The surface that the binder covers on the bacterial GSU2403 family nucleotidyltransferase fold protein is built from helices and the loops beside them. It is a mixed patch, with greasy and aromatic side chains lying next to acidic, basic and hydroxyl-bearing ones. The binder is a nanobody, a single antibody domain that reaches its target mainly through three loops, CDR1, CDR2 and CDR3. Every structure and every ranking described here was computed by a model that judges predicted interfaces; nothing was measured.

Target sequence: MILLVDPWVITAGPQNGIPLEPPVDLQVANPLCFMVQKLLIKKDRKSAKHAQDLLYIYDTISLFGHLLPLFKDCWNTSVHPALGDMGDTVAREWDASFAHVTDAIRQAALIPADRKLSPEELQATCRYAFDRIVR

Starting nanobody sequence: EVQLVESGGGLVQPGGSLRLSCVGSGRFFGSYSVGWYRQAPGQEPEFLARIAAVGMITYADSVKGRFTISRDLAKSTVYLQMDYLKPEDTAVYYCNAYSSLFNSEAWGQGTQVTVSS

The predicted pose of the binder on its target:
Amino acid sequence: MILLVDPWVITAGPQNGIPLEPPVDLQVANPLCFMVQKLLIKKDRKSAKHAQDLLYIYDTISLFGHLLPLFKDCWNTSVHPALGDMGDTVAREWDASFAHVTDAIRQAALIPADRKLSPEELQATCRYAFDRIVR
Amino acid sequence: EVQLVESGGGLVQPGGSLRLSCVGSGRFFGSYSVGWYRQAPGQEPEFLARIAAVGMITYADSVKGRFTISRDLAKSTVYLQMDYLKPEDTAVYYCNAYSSLFNSEAWGQGTQVTVSS
């Protein structure tokens, strides 16, 4: 449900190296909604899956980190309203998940075997994004 | 692979100012953290400042209050404004781009800053 809120539209066609005539518009999940969904499903996750979800959130923020103002606008105008009563729950979960370097964050930082990622960087980056998108 | 080109170095009097530029190119440059380092002859490299892809900024204590890092995403450029320069700021200044996501790091060729007294 949340993954369908304010989807991004990508035109697939020759301009993007895809041999489609006529070009086709594709809807993809909004990166903010992807991160929100990972926070909402925490209670249904085993420890290893939760750690993986934290890494997905970090990687999403890293990839789109220059778009925090866009995500703030999207949160206020689309995502938070669509969440209804769950909006405050998501905000509390984001805050709690990245308030400190937790065992889950340490576990997440160890998942990428062939790249450097410290638990401190993961925590600080995701916390900074929370402060800019939600607060 | 990202590539970096520094500019803006030169000779300046003590108390003066310089602005260094780091122009980045390549895929996803905007998703890299970009930092400034310096090295004087016979010394270890010194971290100065870094701006993360999210915009989070970190300074070394030795330059806090005198140096300011900023970026212009539209120009793919990161700046280091250096104020109140001292002779001990004389060094070659290097730009560094790093991404944990892409497991990728790049360095510029360096730009000389000389503070004469």

Residues were numbered sequentially along each chain, not by an antibody scheme. In the starting model, CDR1 placed F28 and S31 against the target's L63, and the S31 side chain also hydrogen-bonded to the L63 backbone. In CDR2, V54 sat among the target's G65, L68, T125 and Y128, while M56 covered A124 and Y128. In CDR3, L101 lay on D59 and L63, and Y98, S100 and N103 formed hydrogen bonds along the target's D114 to K116 stretch. L73, from the framework, touched H66.

The first mutant carried two replacements, S31V in CDR1 and G55E in CDR2, and it came out far behind the starting design in the prediction. V31 still lay against the target's L63 but lost the hydrogen bond to its backbone, and F28 also let go of L63. E55, like G55 before it, made only marginal contact with Y128. Valine has no polar group to replace the serine hydroxyl, which may explain part of the drop, though the two replacements were not separated. The starting design remained the working design.

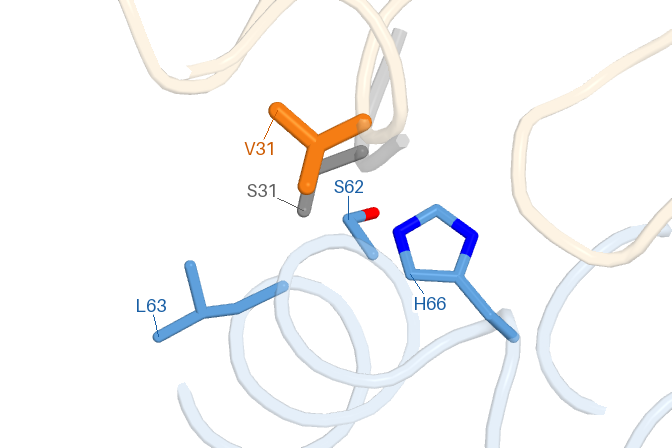
Close-up of S31V, with the old side chain in gray, the new one in orange and the target's S62, L63 and H66 in blue. Here and below, any dashes link polar atoms that lie close in one sampled model; only those that persist from model to model count as bonds in the text.

N103G, a single replacement in CDR3, came out behind. The N103 side chain had hydrogen-bonded to the backbone of the target's D114 and rested on R115; G103 kept only a glancing contact with R115. Nearby, S100 exchanged its bond to the K116 backbone for one to Y58. Glycine has no side chain with which to replace the lost contacts, a likely reason for the result. N103 was kept.

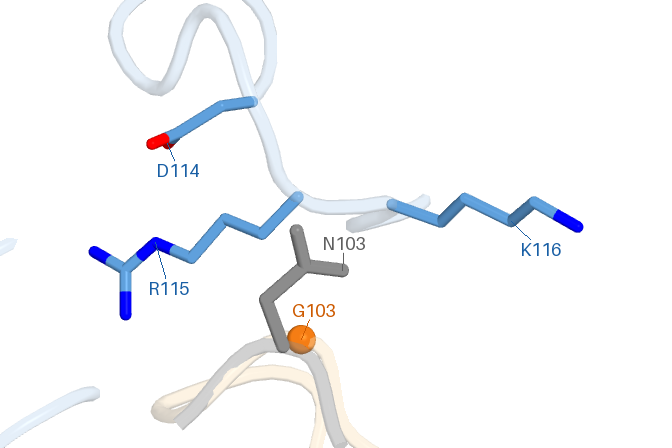
Close-up of N103G beside the target's D114, R115 and K116.

The next mutant changed CDR1 alone, with G30L, and in the prediction it came out ahead. G30 had scarcely met the target's H66, whereas L30 lay firmly against it, and the backbones of A53 and H66 became hydrogen-bonded. The gain probably reflects the added nonpolar surface over H66. L30 became part of the working design.

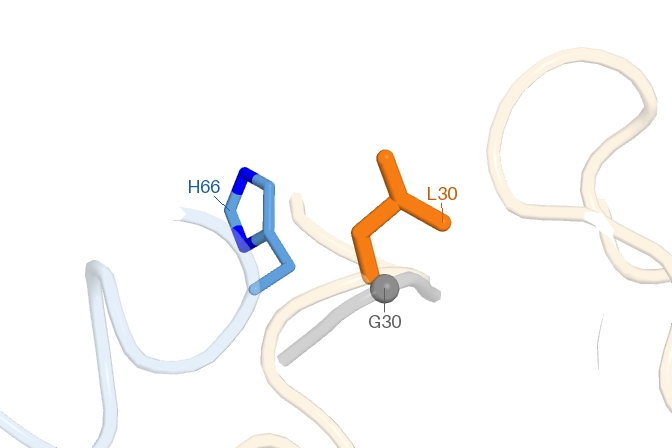
Close-up of G30L beside the target's H66.

V54L in CDR2 was then combined with L101K in CDR3. This mutant fell far behind, and the model could not place it on the target with any certainty, so its contacts cannot be read. In the working design, V54 filled a site among G65, L68, T125 and Y128, and L101 covered D59 and L63. One of these replacements added bulk and the other put a charge in place of a nonpolar side chain; either could have been harmful, and the pair does not show which. V54 and L101 stayed.

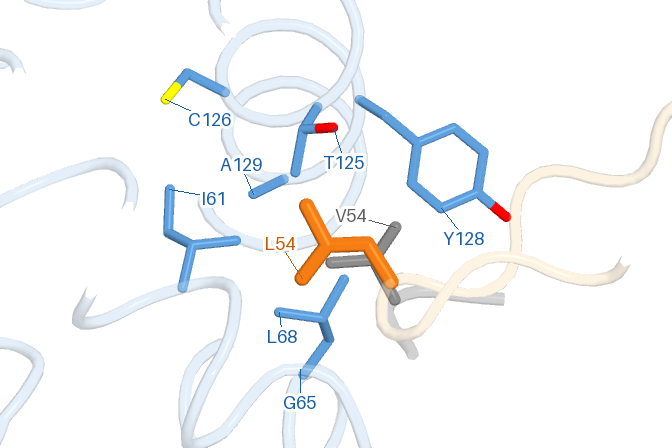
Close-up of V54L, laid onto the earlier design's pose, near the target's I61, G65, L68, T125, C126, Y128 and A129.

Y98R and N103G, both in CDR3, were introduced together, and the double mutant came out ahead. Y98 had hydrogen-bonded through its side chain to the K116 backbone; R98 instead formed a salt bridge with the target's E121. G103 again had little hold on R115. S100 gained contact with Y58 and a hydrogen bond to E121, and L101 reached S62. The opposite charges of R98 and E121 offer a plausible reason, especially as N103G alone had come out behind, although that was before L30 was present. Both R98 and G103 were carried forward.

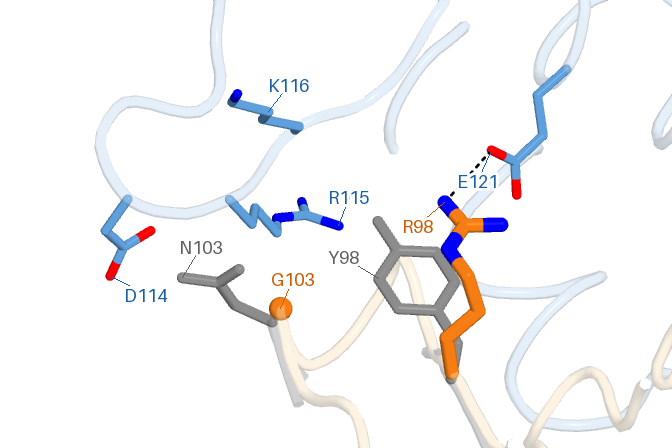
Close-up of Y98R and N103G with the target's D114, R115, K116 and E121.

With A53S in CDR2 and G103A in CDR3, the mutant came out level with the working design. S53 kept the backbone pairing with H66 and added a side-chain hydrogen bond to the backbone of S62, while A103 settled on R115. Against that, S100 lost Y58 and E121, and L101 lost S62. The gains and losses may simply have offset each other. The working design kept A53 and G103.

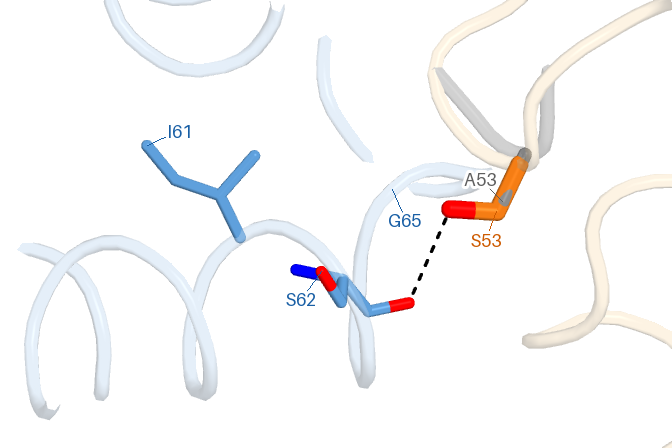
Close-up of A53S near the target's I61, S62 and G65.

L30P in CDR1 and G55W in CDR2 were tried as a pair, which came out far behind. No dependable placement emerged, so nothing can be said about new contacts. Before the change, L30 had covered H66 and G55 had only grazed Y128. Proline restricts the backbone and tryptophan is very large, so either might have disturbed the fit. L30 and G55 were retained.

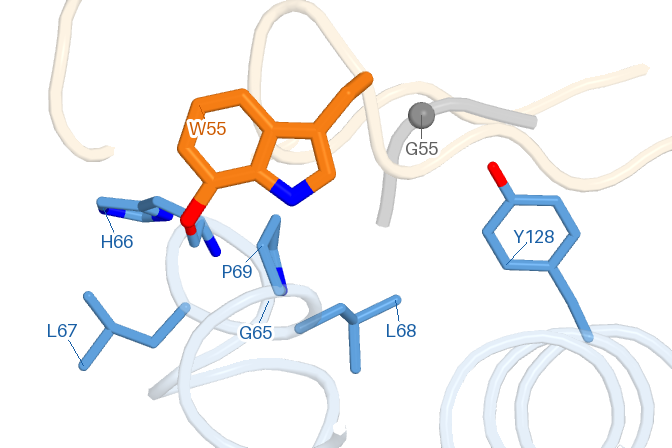
Close-up of G55W near the target's G65, H66, L67, L68, P69 and Y128.

F102Y, a lone replacement in CDR3, adds just one hydroxyl group, and the mutant came out behind. F102 had touched L63 only lightly, and Y102 did little more, brushing L63 and R115. Elsewhere, S31 lost its hydrogen bond to the L63 backbone and V54 lost G65. Those losses fit the lower ranking, but the contacts do not show how the hydroxyl would have caused them. F102 stayed.

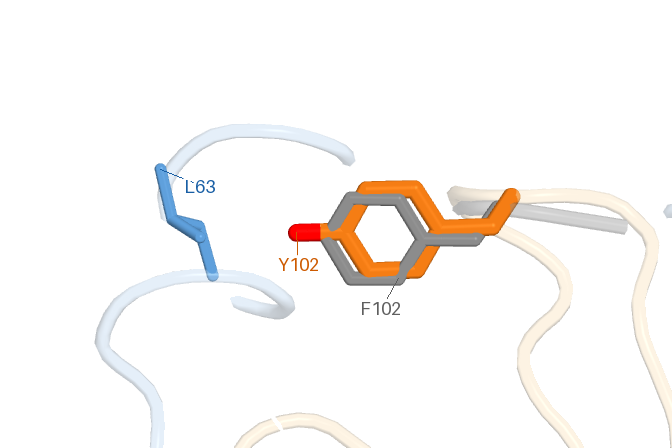
Close-up of F102Y beside the target's L63.

A53E in CDR2 and R98H in CDR3 came next, and together they came out ahead. E53 hydrogen-bonded to S62 and lay against it, keeping the backbone pairing with H66, although its negative charge sat close to that of E121. H98 made no steady contact, so the salt bridge from R98 to E121 was gone; V54 also lost G65, and S100 lost its packing on Y58. The new polar contact with S62 may have outweighed these losses, but the share of each replacement is unknown. E53 and H98 joined the working design, in which L101 covered D59, S62 and L63 and its backbone hydrogen-bonded to R115.

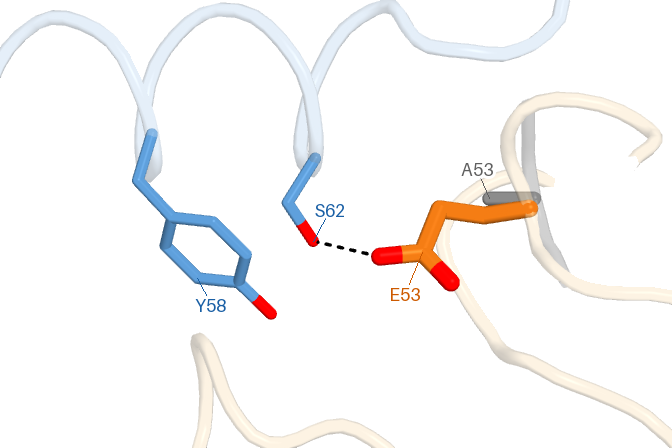
Close-up of A53E with the target's Y58 and S62.

The pairing of L30Y with E53D, in CDR1 and CDR2, came out far behind. Y30 still covered H66. D53 still touched S62 but lost both its hydrogen bond to that residue and the backbone pairing with H66, while V54 regained G65. Aspartate keeps the charge of glutamate on a shorter side chain, so reduced reach may have contributed. L30 and E53 remained.

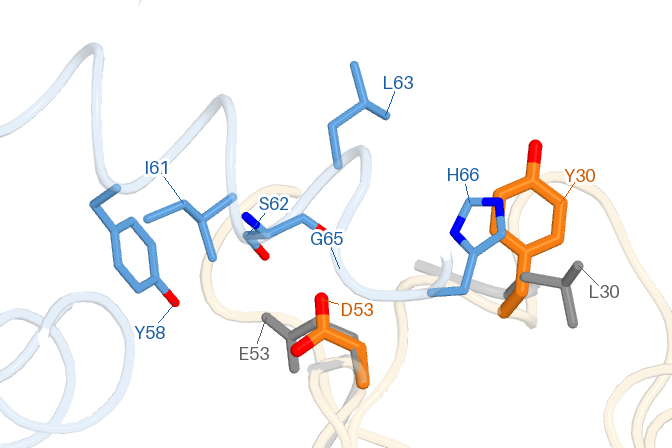
Close-up of L30Y and E53D with the target's Y58, I61, S62, L63, G65 and H66.

L30I in CDR1 accompanied S100G in CDR3, and this mutant too came out far behind. I30 held its place on H66. G100 kept the backbone hydrogen bond to R115, but the two bonds made by the serine side chain, to the K116 backbone and to E121, disappeared, and E53 lost its backbone pairing with H66. The missing hydroxyl is a reasonable suspect, though not an isolated one. The working design was unchanged.

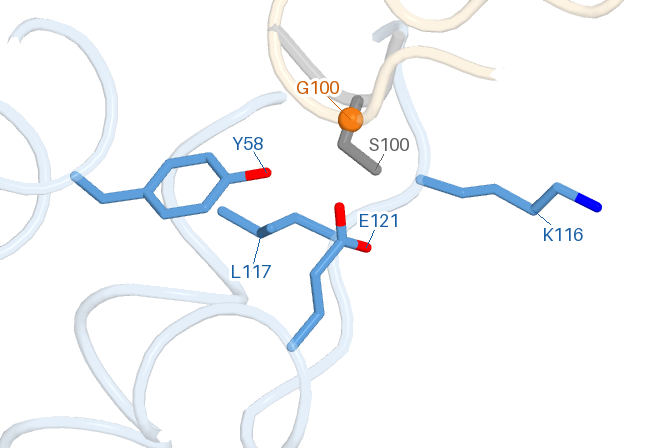
Close-up of S100G with the target's Y58, K116, L117 and E121.

E53F in CDR2 and L101R in CDR3 left the mutant far behind. F53 spread over Y58, I61, S62 and T125, but without E53's hydrogen bond to S62 or the backbone pairing with H66. R101 kept D59 and S62 while losing L63 and the backbone bond to R115. More nonpolar contact at position 53 evidently did not make up for the other changes, perhaps because a charged side chain suits the ground near L63 poorly. E53 and L101 were kept.

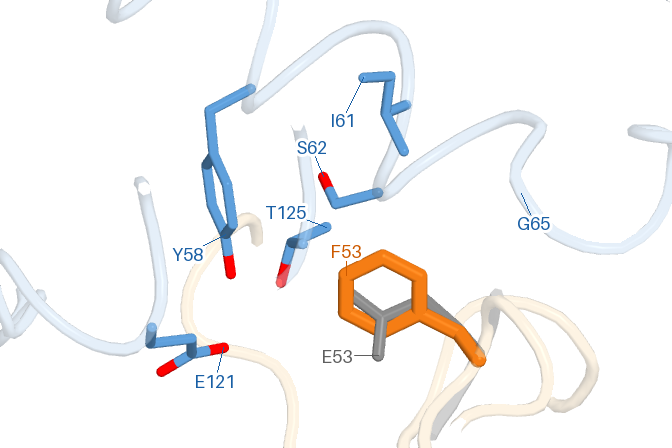
Close-up of E53F with the target's Y58, I61, S62, G65, E121 and T125.

Two neighboring CDR1 residues were changed together in L30R and S31R, and the mutant came out far behind. It had no reliable modelled placement. Lost with the original side chains were a nonpolar contact on H66 and a small hydroxyl bonded to the L63 backbone. Two large positive charges are a poor match for those roles, which may be why the pair failed to settle. L30 and S31 stayed in place.

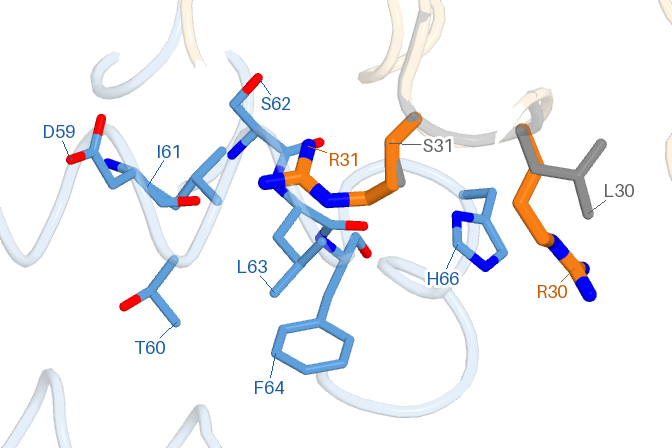
Close-up of L30R and S31R, laid onto the earlier design's pose, near the target's D59, T60, I61, S62, L63, F64 and H66.

L30N in CDR1 and L101V in CDR3 gave a mutant that came out behind, by a plain rather than a large margin. N30 still touched H66, and V101 still touched D59 and S62, but V101 lost L63 and the backbone bond to R115. F28 also left L63, and S100 lost the K116 backbone; new contacts from S100 to Y58 and from F102 to L63 did not compensate. Valine's smaller nonpolar surface may account for some of this. Neither replacement was retained.

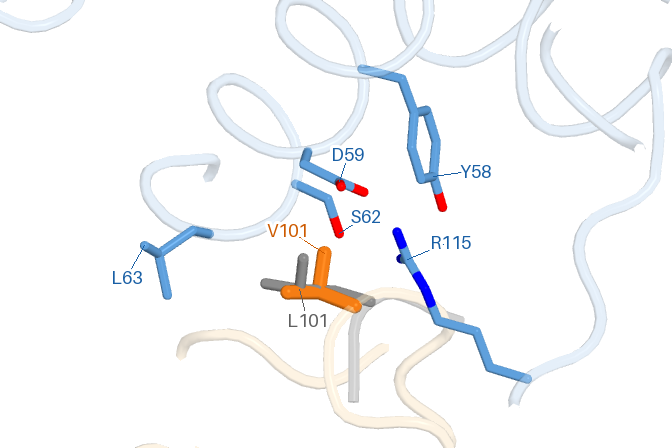
Close-up of L101V with the target's Y58, D59, S62, L63 and R115.

M56W in CDR2 and S100D in CDR3 together came out far behind. W56 held Y128 but lost A124. D100 kept the backbone bond to R115, gained a hydrogen bond to Y58 and touched L117, yet its side chain no longer bonded to the K116 backbone or to E121. L101 also lost S62 and its bond to R115. A negative charge in place of serine is ill suited to a site beside E121, a likely part of the problem. M56 and S100 remained.

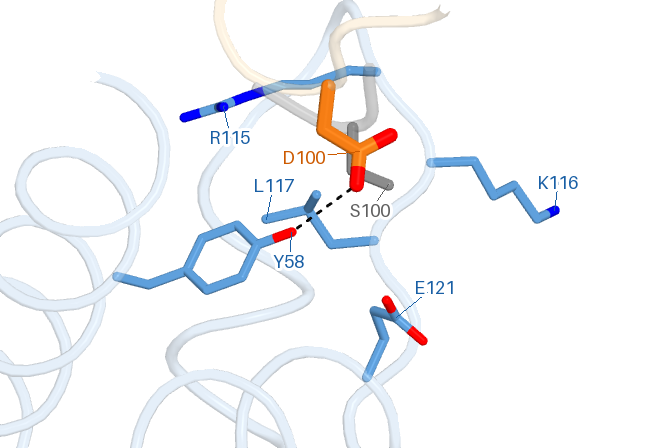
Close-up of S100D with the target's Y58, R115, K116, L117 and E121.

S100D appeared again, this time with L30Y in CDR1, and the mutant again came out far behind. Y30 stayed on H66. D100 made the same new contacts with Y58 and L117 and lost the same bonds to K116 and E121, now with its charge close to that of E121. L101 once more gave up S62 and R115. Repulsion between the two acids is a sensible inference, though L30Y may also have contributed. The working design stood.

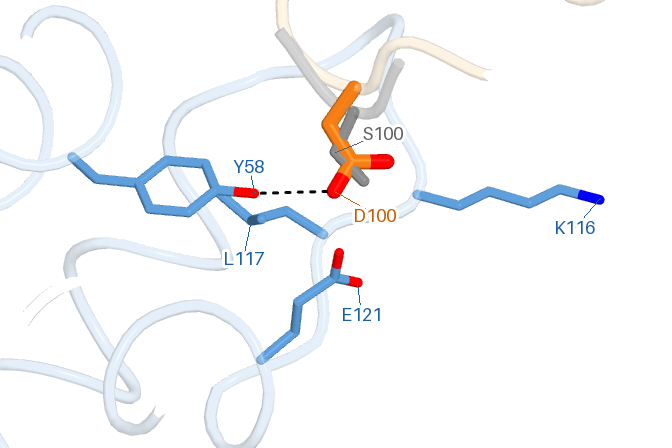
Close-up of S100D, made alongside L30Y, with the target's Y58, K116, L117 and E121.

F28V in CDR1 and G103Q in CDR3 also put their mutant far behind. V28 had no steady contact where F28 had covered L63. Q103 did rest on R115, and S100 gained a hydrogen bond to R115, but S100 lost its bonds to the K116 backbone and E121. The smaller, non-aromatic valine probably could not fill the place of phenylalanine. F28 and G103 were kept.

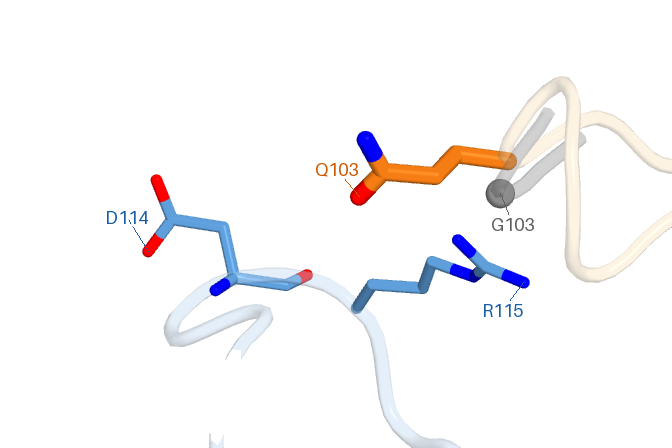
Close-up of G103Q with the target's D114 and R115.

The last mutant joined S31I in CDR1 to L101T in CDR3, and it came out far behind. I31 only skimmed L63 and lacked the serine's hydrogen bond to its backbone. T101 bonded to D59 and S62 and kept its backbone bond to R115, but no longer covered S62 or L63. F28 left L63 as well, and E53 lost its pairing with H66. New polar bonds at position 101 evidently did not make up for the combined losses, which included nonpolar cover over L63.

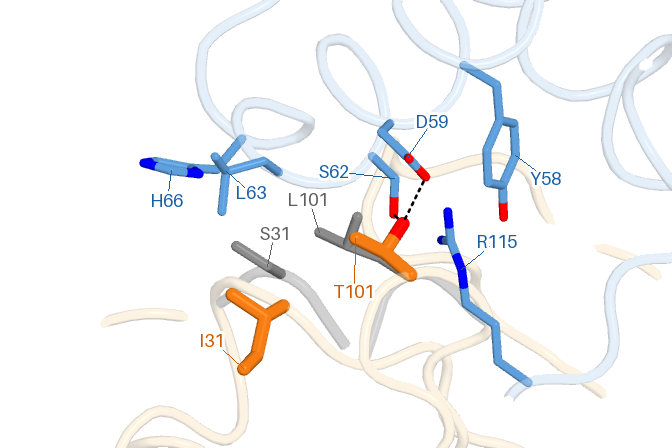
Close-up of S31I and L101T with the target's Y58, D59, S62, L63, H66 and R115.

The best design overall was therefore the working design carrying G30L, A53E, Y98H and N103G, which came out far ahead of the starting nanobody in the prediction.

Final nanobody sequence: EVQLVESGGGLVQPGGSLRLSCVGSGRFFLSYSVGWYRQAPGQEPEFLARIAEVGMITYADSVKGRFTISRDLAKSTVYLQMDYLKPEDTAVYYCNAHSSLFGSEAWGQGTQVTVSS

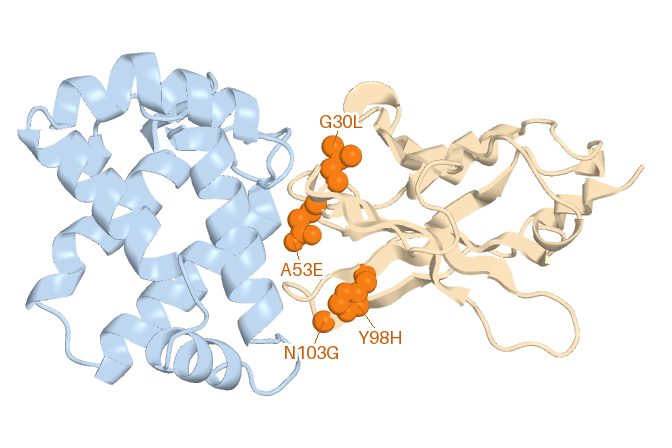
The whole final complex, with the target in pale blue, the binder in pale orange and the side chains that differ from the start shown as orange spheres.

The predictions favor a binder that meets this target with nonpolar side chains at its greasy points and small or well-placed polar ones between them. Around L63, they favor F28 and L101; lysine, arginine, valine and threonine at 101 all came out behind, though always with a partner replacement. Position 31 favors serine, whose hydroxyl reaches the L63 backbone; valine, isoleucine and arginine all fell far behind, again in pairs. Over H66, leucine at 30 clearly improved on glycine, and no later substitute came out ahead, although none was tested alone.

At 53, glutamate suits S62 best among the side chains tried, while serine was neutral in its pair and aspartate and phenylalanine appeared only in losing ones. Serine at 100 serves K116 and E121; glycine and aspartate there are best avoided, as is added negative charge near E121 in general, with E53 a tolerated exception. V54 and M56 cover the patch around Y128, and their larger substitutes fared badly in combination. Position 98 looks flexible, since arginine and histidine each appeared in an improved design. Glycine at 103 was unfavorable alone in the starting design but acceptable later, so its value seems to depend on its surroundings.